Researcher: The target is a DUF4279 domain-containing protein from Pseudomonadota: MSCLETFATLRILSPTLAPAQIGAALGLEPTRVAALDPSSRYRPRREHHFWAWSSEGRVDSLDGLVHVRAVLDLLQGREQALAGLRQAGCALDVSCYWVSSGQGGPALDLDAMTRLAALGLEIWWDVYFEQERGYSEERPAADGAQ

The starting antibody Fv is: VH: QVQLQESGPGLVKPSETLSLTCTVSGFSVSDSSWHWVRQAPGKGLEWLGVIVNGKYTKYNTPFTSRLTISVDTSKNQFSLKLSSVTAADTAVYYCARGINSIMVHWGQGTLVTVSS VL: EIVLTQSPDFQSVTPKEKVTITCRASQSVDDRLHWYQQKPDQSPKLLIKHADELESGIPSRFSGSGSGTDFTLTINSLEAEDAATYYCQQSHQLKVTFGQGTKLEIK

Backbone model:
């Protein structure tokens, strides 16, 4: 119960491959793409095309592990495609967006860790607290009959 | 599959508290985000607020002082209380289920009229 | 607060025409812009999420495009049942906002 929002995103950055080429190599449609942006103050964005598939709005769970598994299931049978993209110079990871209610945090189980390692994928934790996202702890409703 | 149904009084007197309940079936109210949205007659959609994890809320700015959203997990319901109502609060009230704040399931709506 | 401005407010349309509705955000919302259809006396229904992803069960004549601040909903061969009011909605900020709506009528 420590999670207020979560989703997982497969991210692929390439200095050379356009997003359509990345998608074709994987046999997958992306949920987001961006061409490299020469005006960005962040060097990786100046130098890389961006391809992503996100569970955001697609996976119906506040359990972060369910979102990570959605990415892993999407990639089942695509191990060689991922290795090929890596050999072509792509950087690949799974970004995990998580809004914490304060105590506790996201977790991976042994199966998910094994599958991530087999795919050569690292986890990046994009963690926020409820105040940073604008949530407040709800006060118990004042019942007029109380 | 997932169904939401608003219920509550259709008539509320000015200065009193508007109270509505949304009954959820097909999904646990504890496991998602739950929104209230209203629509004044002939007008557009207005977001009121959300409750997540049965506890954490965000209210639209004009309603911060008057609005409370809460859950009753034993009945699988979430509720709206809007205090100090005026005629401007007359609207169809919708409950909705959100996935990352995308309203994927909606109740059928209930009209609440604020009148003497 | 992110203000969403739709255009037009109202359009009278003929079946089989291509219809375009726009939504402009007061600041970037990335791809976190969604479209809803509301037929008379009905609840809103999700059509498109993340600017261009068609929701399951929605006819392929509907499509969306855009990112950042400028977004478009397209109905590529209007049918009579598409007479409705259309709303854009952003989820970039937790404080959700809707556009003012675009009403389409058949004629």
């Amino acid at each position: 119960m420590s999670c207020l929002e979560t989703f997982a995103t497969l991210r692929i950055l390439s200095p050379t491959l356009a997003p359509a080429q990345i998608g074709a190599a994987l046999g997958l449609e992306p949920t987001r793409v961006a061409a490299l942006d020469p005006s960005s103050r962040y060097r990786p964005r100046r130098e890389h095309h961006f391809w992503a598939w996100s569970s955001e709005g697609r996976v119906d769970s506040l359990d972060g592990l369910v979102h990570v598994r959605a990415v892993l299931d999407l990639l089942q049978g695509r191990e060689q495609a991922l290795a090929g993209l890596r050999q072509a110079g792509c950087a690949l990871d799974v970004s995990c967006y998580w809004v914490s209610s304060g105590q506790g945090g996201p977790a991976l189980d042994l199966d998910a860790m094994t599958r991530l390692a087999a795919l050569g994928l690292e986890i990046w934790w994009d963690v926020y607290f409820e105040q940073e996202r604008g949530y407040s702890e709800e006060r118990p409703a004042a019942d007029g009959a109380q | 599959q997932v169904q939401l149904q608003e219920s509550g009084p259709g008539l509320v007197k000015p200065s009193e508290t508007l109270s509505l309940t949304c009954t959820v079936s097909g999904f646990s109210v504890s496991d998602s985000s739950w929104h209230w949205v209203r629509q004044a007659p002939g007008k557009g959609l207005e977001w009121l607020g959300v409750i997540v994890n049965g506890k954490y809320t965000k209210y639209n700015t004009p309603f911060t002082s008057r609005l409370t959203i809460s859950v009753d997990t034993s009945k699988n319901q979430f509720s709206l209380k809007l205090s100090s109502v005026t005629a401007a609060d007359t609207a169809v009230y919708y409950c909705a289920r959100g996935i990352n704040s995308i309203m994927v399931h909606w109740g059928q709506g209930t009209l609440v009229t604020v009148s003497s | 607060e992110i203000v969403l401005t739709q255009s037009p407010d109202f359009q009278s349309v003929t079946p089989k025409e291509k219809v375009t509705i726009t939504c402009r955000a007061s600041q970037s919302v990335d791809d976190r812009l969604h479209w809803y259809q509301q037929k008379p006396d009905q609840s809103p229904k999700l059509l498109i999420k993340h600017a261009d992803e068609l929701e399951s069960g929605i006819p392929s004549r509907f499509s969306g495009s855009g990112s950042g601040t400028d977004f478009t909903l397209t109905i590529n061969s209007l049918e009579a049942e598409d007479a409705a009011t259309y709303y854009c909605q952003q989820s970039h900020q937790l404080k959700v906002t809707f556009g003012q709506g675009t009403k389409l009528e058949i004629k």

Where does it sit?

Modeller: Target residues have no prefix, while H: and L: mark the heavy and light chains, each numbered sequentially. CDR-H2 lies against Leu4 and the Tyr135 to Glu138 stretch, while CDR-H3 and the light chain meet the charged Glu56 to Asp60 loop. All structures and outcomes here are computed, and none is measured.

Researcher: What about aspartate in place of L:Glu53, which salt-bridges Arg58, with lysine in place of H:Ser30, which has no steady contact?

Modeller: This variant is a poorer predicted binder than the start, which remains the current lead. No reliable pose emerges, but the shorter aspartate may struggle to reach Arg58.

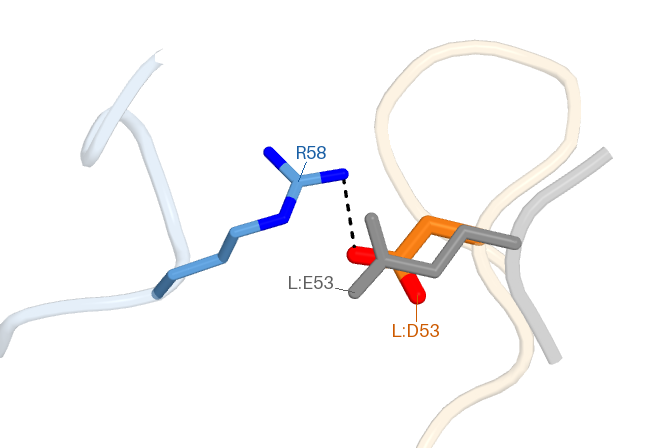
Aspartate in place of L:Glu53 near Arg58, with the old side chain gray, the new orange and the target blue. Each close-up shows one of several predicted models, with close polar atoms joined by dashes; the description keeps to bonds found in a majority of the models.

Researcher: And methionine in place of H:Val52, with glycine in place of H:Lys55?

Modeller: The valine rests against Leu4 and Tyr135; the lysine salt-bridges Glu137 and shares a backbone hydrogen bond with Glu138. The pair is expected to reduce affinity sharply. Placement is uncertain, though crowding and a lost charge pair are plausible causes.

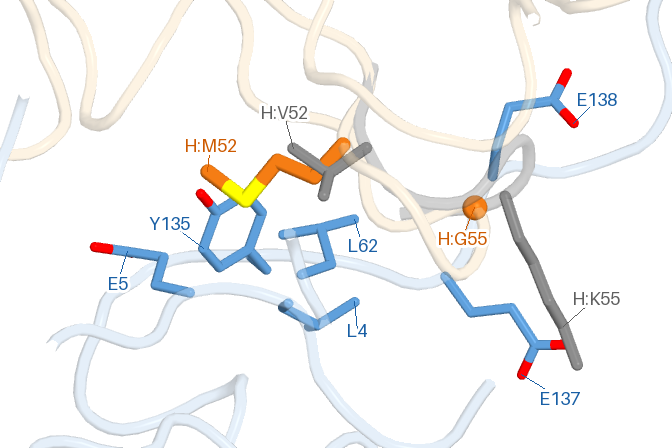
H:Met52 and H:Gly55, overlaid on the earlier pose, near Leu4, Tyr135 and Glu137.

Researcher: Lysine in place of H:Phe27, which grazes Asp60, and leucine in place of L:Lys95, which lacks steady contact?

Modeller: That is a better predicted binder and becomes the current lead. H:Lys27 salt-bridges Asp60 and hydrogen-bonds to its backbone, while L:Leu95 stays off the target. Charge pairing probably helps, though neither mutation is tested alone.

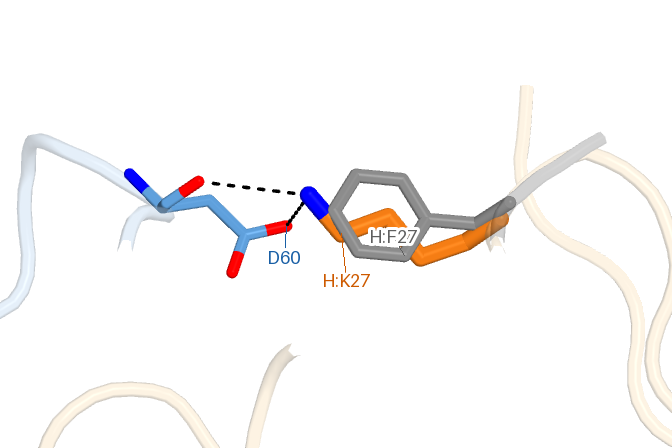
Lysine in place of H:Phe27, beside Asp60.

Researcher: Glutamine in place of H:Asn100, with glutamate in place of L:Gln93?

Modeller: H:Asn100 touches Glu56 and hydrogen-bonds to the backbones of Thr6 and Gly57; L:Gln93 brushes Arg133. Predicted affinity is about unchanged, so neither is kept. Both replacements retain those contacts, suggesting the longer amide can do the same job.

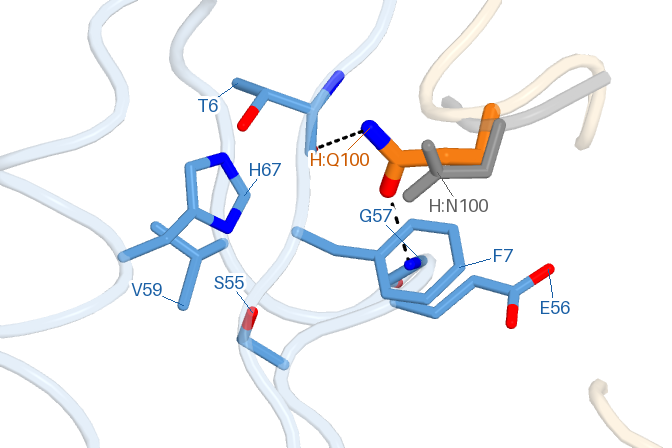
Glutamine in place of H:Asn100, near Thr6, Glu56 and Gly57.

Researcher: How about alanine in place of H:Ile99 and proline in place of L:Arg32?

Modeller: The isoleucine lies against Gly57 and Asp60, and the arginine salt-bridges Glu56. The change is computed to be strongly unfavorable. Alanine hardly reaches its neighbours and proline has no steady contact, which likely loosens the hold on this loop.

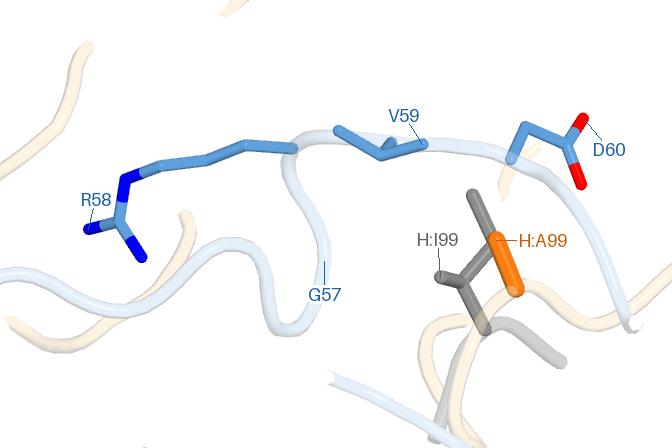
Alanine in place of H:Ile99, beside Gly57 and Asp60.

Researcher: Phenylalanine back in place of H:Lys27, which pairs with Asp60, plus glycine in place of H:Lys55, which pairs with Glu137?

Modeller: The variant is far less likely to bind, by the model. It has no dependable pose; removing two positive partners of acidic residues may be why.

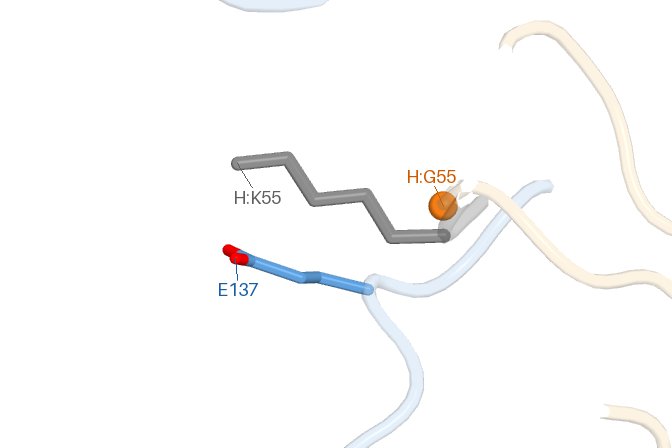
Glycine in place of H:Lys55, overlaid on the earlier pose, near Glu137.

Researcher: Lysine in place of H:Ser32, which hydrogen-bonds to Asp60, and asparagine in place of L:Ser91, which skims Arg133?

Modeller: This is a much poorer predicted binder. The model cannot place it confidently, but lysine may be too long for the space beside Asp60, despite its complementary charge.

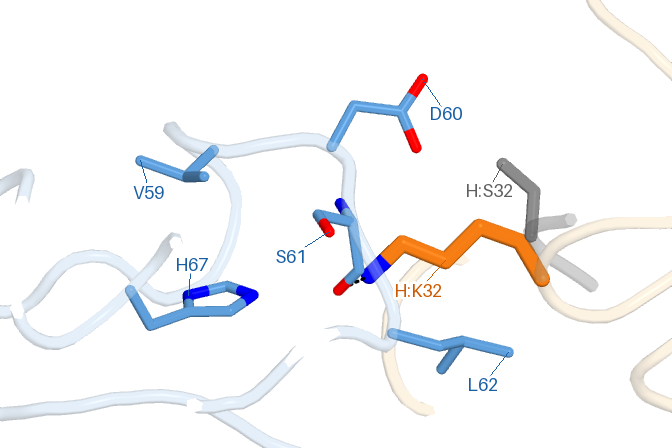
Lysine in place of H:Ser32, near Asp60 and Leu62.

Researcher: What of glycine in place of H:Arg97 and histidine in place of H:Asn100?

Modeller: The arginine salt-bridges Asp60, and the asparagine bonds to the target's backbone. Replacing both is expected to reduce affinity greatly. The pose is unresolved, but glycine offers Asp60 no side chain, and a ring may fit poorly where an amide sits.

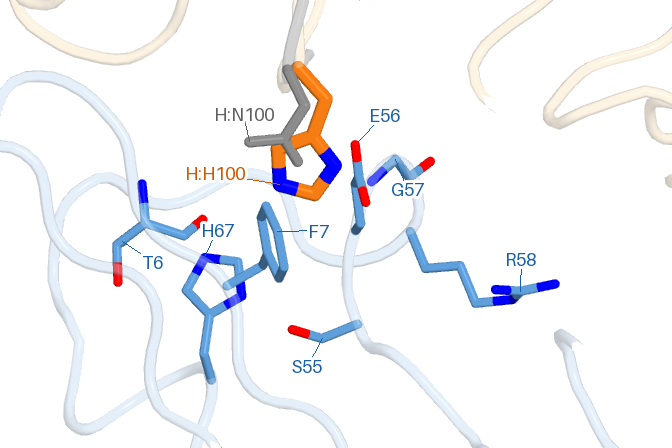
Histidine in place of H:Asn100, overlaid on the earlier pose, near Thr6 and Gly57.

Researcher: Isoleucine in place of H:Thr57, with glutamine in place of L:Asp30?

Modeller: The threonine hydrogen-bonds to Glu138 and, backbone to backbone, to Ser136; the aspartate just reaches the target's Arg32. The pair is computed to be very unfavorable. No trustworthy pose results, though losing threonine's hydroxyl could contribute.

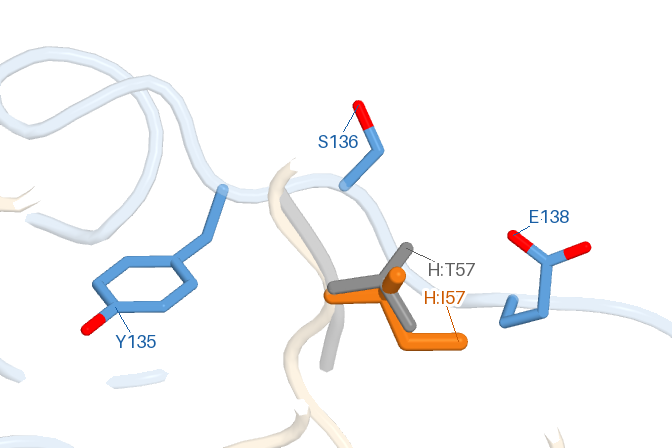
Isoleucine in place of H:Thr57, overlaid on the earlier pose, near Ser136 and Glu138.

Researcher: Valine in place of H:Lys58, which touches Gly134, and asparagine in place of H:Tyr59, which hydrogen-bonds to Glu138?

Modeller: The variant is about as likely to bind, by the model, so the current lead stands. Valine rests on Tyr135, perhaps offsetting the Glu138 contacts lost at heavy positions 57 and 59.

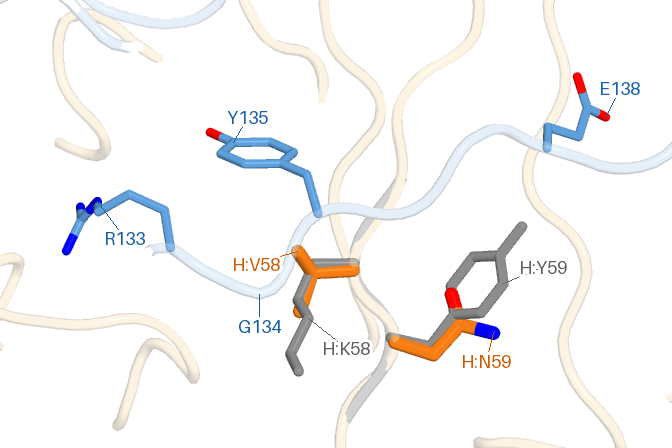
The H:Val58 and H:Asn59 mutations, near Gly134, Tyr135 and Glu138.

Researcher: Glutamate in place of H:Lys55, the partner of Glu137, and threonine in place of L:Glu53, the partner of Arg58?

Modeller: That makes a far poorer predicted binder. The pose shifts, H:Glu55 has no steady contact, and L:Thr53 only brushes Thr31 and Arg58. Two lost salt bridges, and possibly repulsion from Glu137, could explain it.

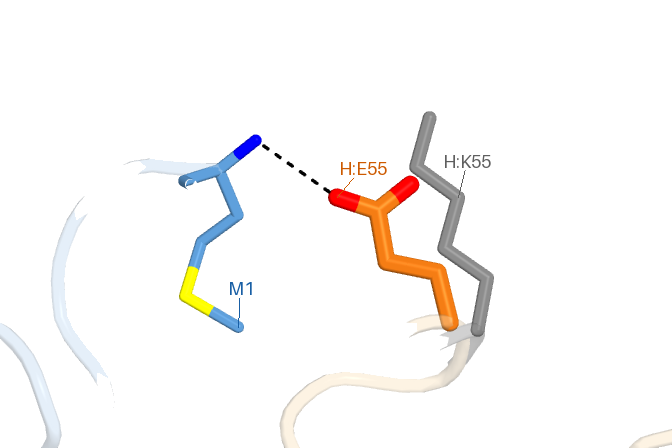
Glutamate in place of H:Lys55, with Met1 drawn and the old binder overlaid on the new pose.

Researcher: Serine in place of H:Gly54, which has no steady contact, and arginine in place of H:Thr57, which bonds to Ser136 and Glu138?

Modeller: These are expected to reduce affinity. Serine gains no contact; arginine keeps the backbone bond to Ser136 but loses Glu138. In this pose, threonine's small hydroxyl-bearing side chain seems the better fit.

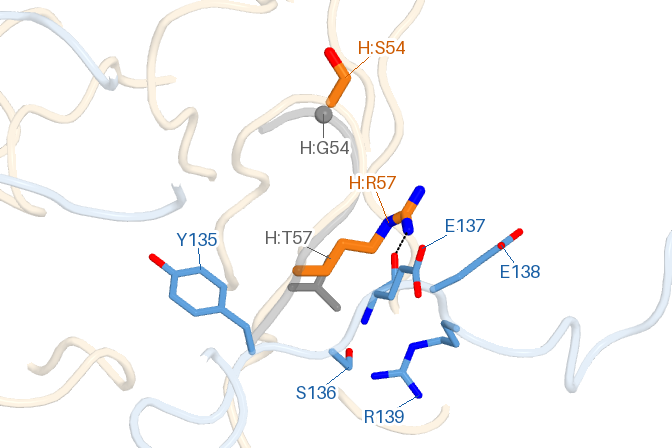
The H:Arg57 and H:Ser54 mutations, with Ser136 and Glu138.

Researcher: Isoleucine in place of H:Val52, against Leu4 and Tyr135, and tyrosine in place of L:Lys49, a framework residue hydrogen-bonded to Gly57's backbone?

Modeller: By the model, this variant is much less likely to bind. Its placement is unreliable, but added bulk at either position may crowd the interface.

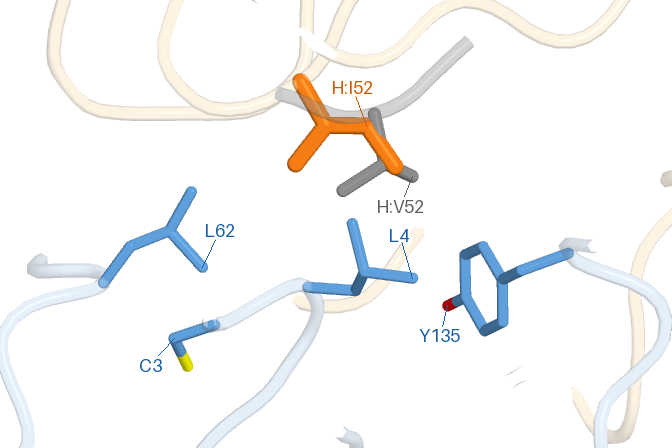
Isoleucine in place of H:Val52, near Leu4 and Tyr135.

Researcher: Methionine in place of L:Leu94, which touches Tyr135, and asparagine in place of L:Asp52, which lacks steady contact?

Modeller: The pair is expected to enhance affinity and is carried into the current lead. The pose shifts: L:Met94 lies against Glu137 and Arg139 and shares a backbone hydrogen bond with Glu137, while L:Asn52 stays clear. H:Tyr56 gains a hydrogen bond to Ser101 and H:Asn100 one to Glu5, but H:Lys55 loses its bonds to Glu137 and Glu138. Flexible methionine may help that stretch settle against the light chain, though its contribution isn't isolated.

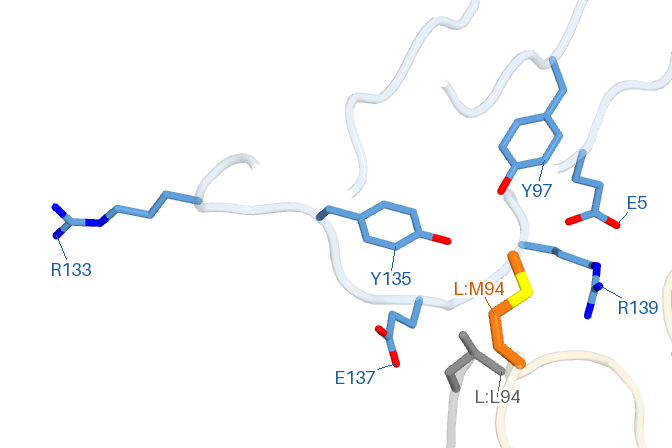
Methionine in place of L:Leu94, near Tyr135, Glu137 and Arg139.

Researcher: Glycine in place of H:Ser32 and tyrosine in place of H:Arg97?

Modeller: Both old residues engage Asp60, serine by a hydrogen bond and arginine by a salt bridge. The change is computed to be favorable, making this the current lead. H:Tyr97 presses against Asp60 and hydrogen-bonds to it, H:Gly32 grazes Leu62, and H:Lys27 loses its salt bridge. Glycine might make room for the ring.

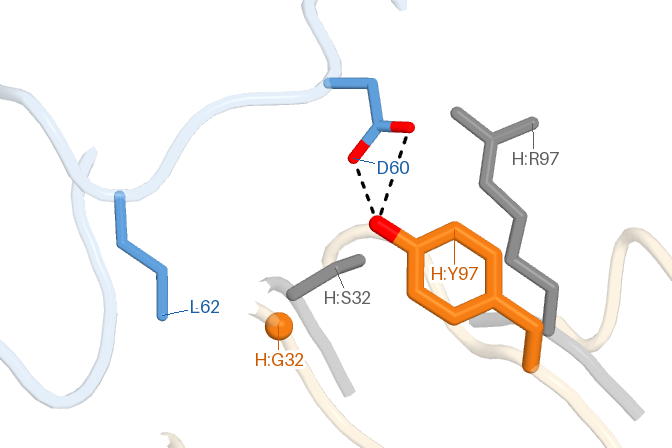
The H:Tyr97 and H:Gly32 mutations, beside Asp60 and Leu62.

Researcher: Arginine back in place of H:Tyr97, with leucine in place of L:His92?

Modeller: The tyrosine holds Asp60; the histidine hydrogen-bonds to Glu138 and, backbone to backbone, to Arg139. The result is a poorer predicted binder. Arginine regains its salt bridge, but leucine has no steady contact, so a looser hold on Glu138 and Arg139 may be part of the cost.

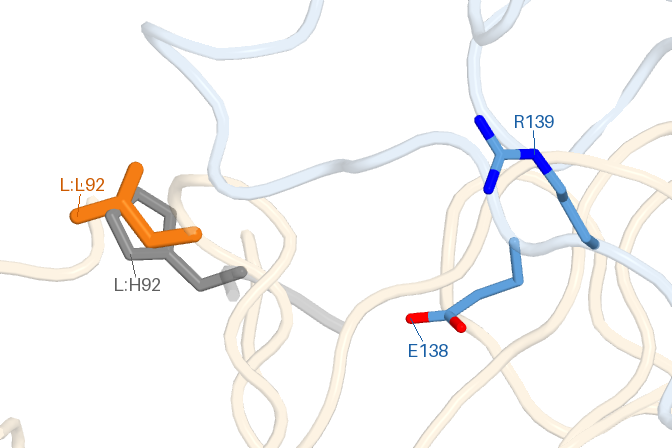
Leucine in place of L:His92, near Glu138 and Arg139.

Researcher: Which variant ranks highest overall?

Modeller: The one carrying H:Lys27, H:Gly32, H:Tyr97, L:Asn52, L:Met94 and L:Leu95, a far better predicted binder than the start: VH: QVQLQESGPGLVKPSETLSLTCTVSGKSVSDGSWHWVRQAPGKGLEWLGVIVNGKYTKYNTPFTSRLTISVDTSKNQFSLKLSSVTAADTAVYYCAYGINSIMVHWGQGTLVTVSS VL: EIVLTQSPDFQSVTPKEKVTITCRASQSVDDRLHWYQQKPDQSPKLLIKHANELESGIPSRFSGSGSGTDFTLTINSLEAEDAATYYCQQSHQMLVTFGQGTKLEIK

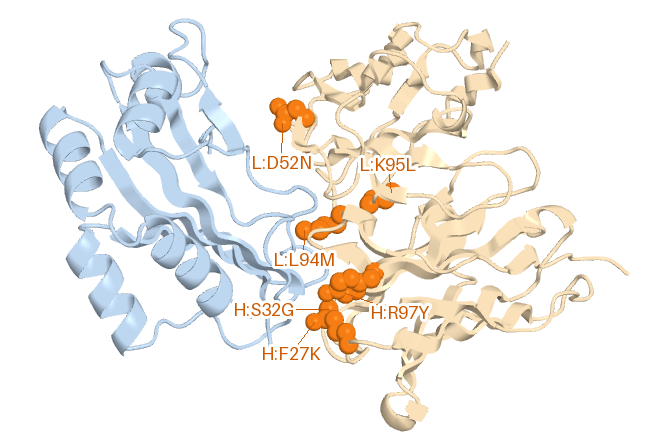
The final complex, with the target pale blue, the binder pale orange and side chains that differ from the start as orange spheres.

Researcher: What does this target want from a binder?

Modeller: At the Glu56 to Asp60 loop, the predictions favor complementary charges with enough reach: L:Arg32 for Glu56 and L:Glu53 for Arg58. They also favor the bulk of H:Ile99 and hydrogen bonding from H:Tyr97, L:Lys49 and an amide at heavy position 100. Leu4 suits compact H:Val52 and aromatic H:Tyr56. In the final pose, Glu137 to Arg139 is held by flexible L:Met94 and polar L:His92, partly through backbone bonds.

Because the mutations come in pairs, single-position preferences are inferences. Still, the predictions argue against enlarging H:Val52 or the small residue at heavy position 32, trimming H:Ile99, or removing the charged partners of Glu56 and Arg58. While CDR-H2 holds Glu137 and Glu138, they also favor keeping H:Lys55 and H:Thr57.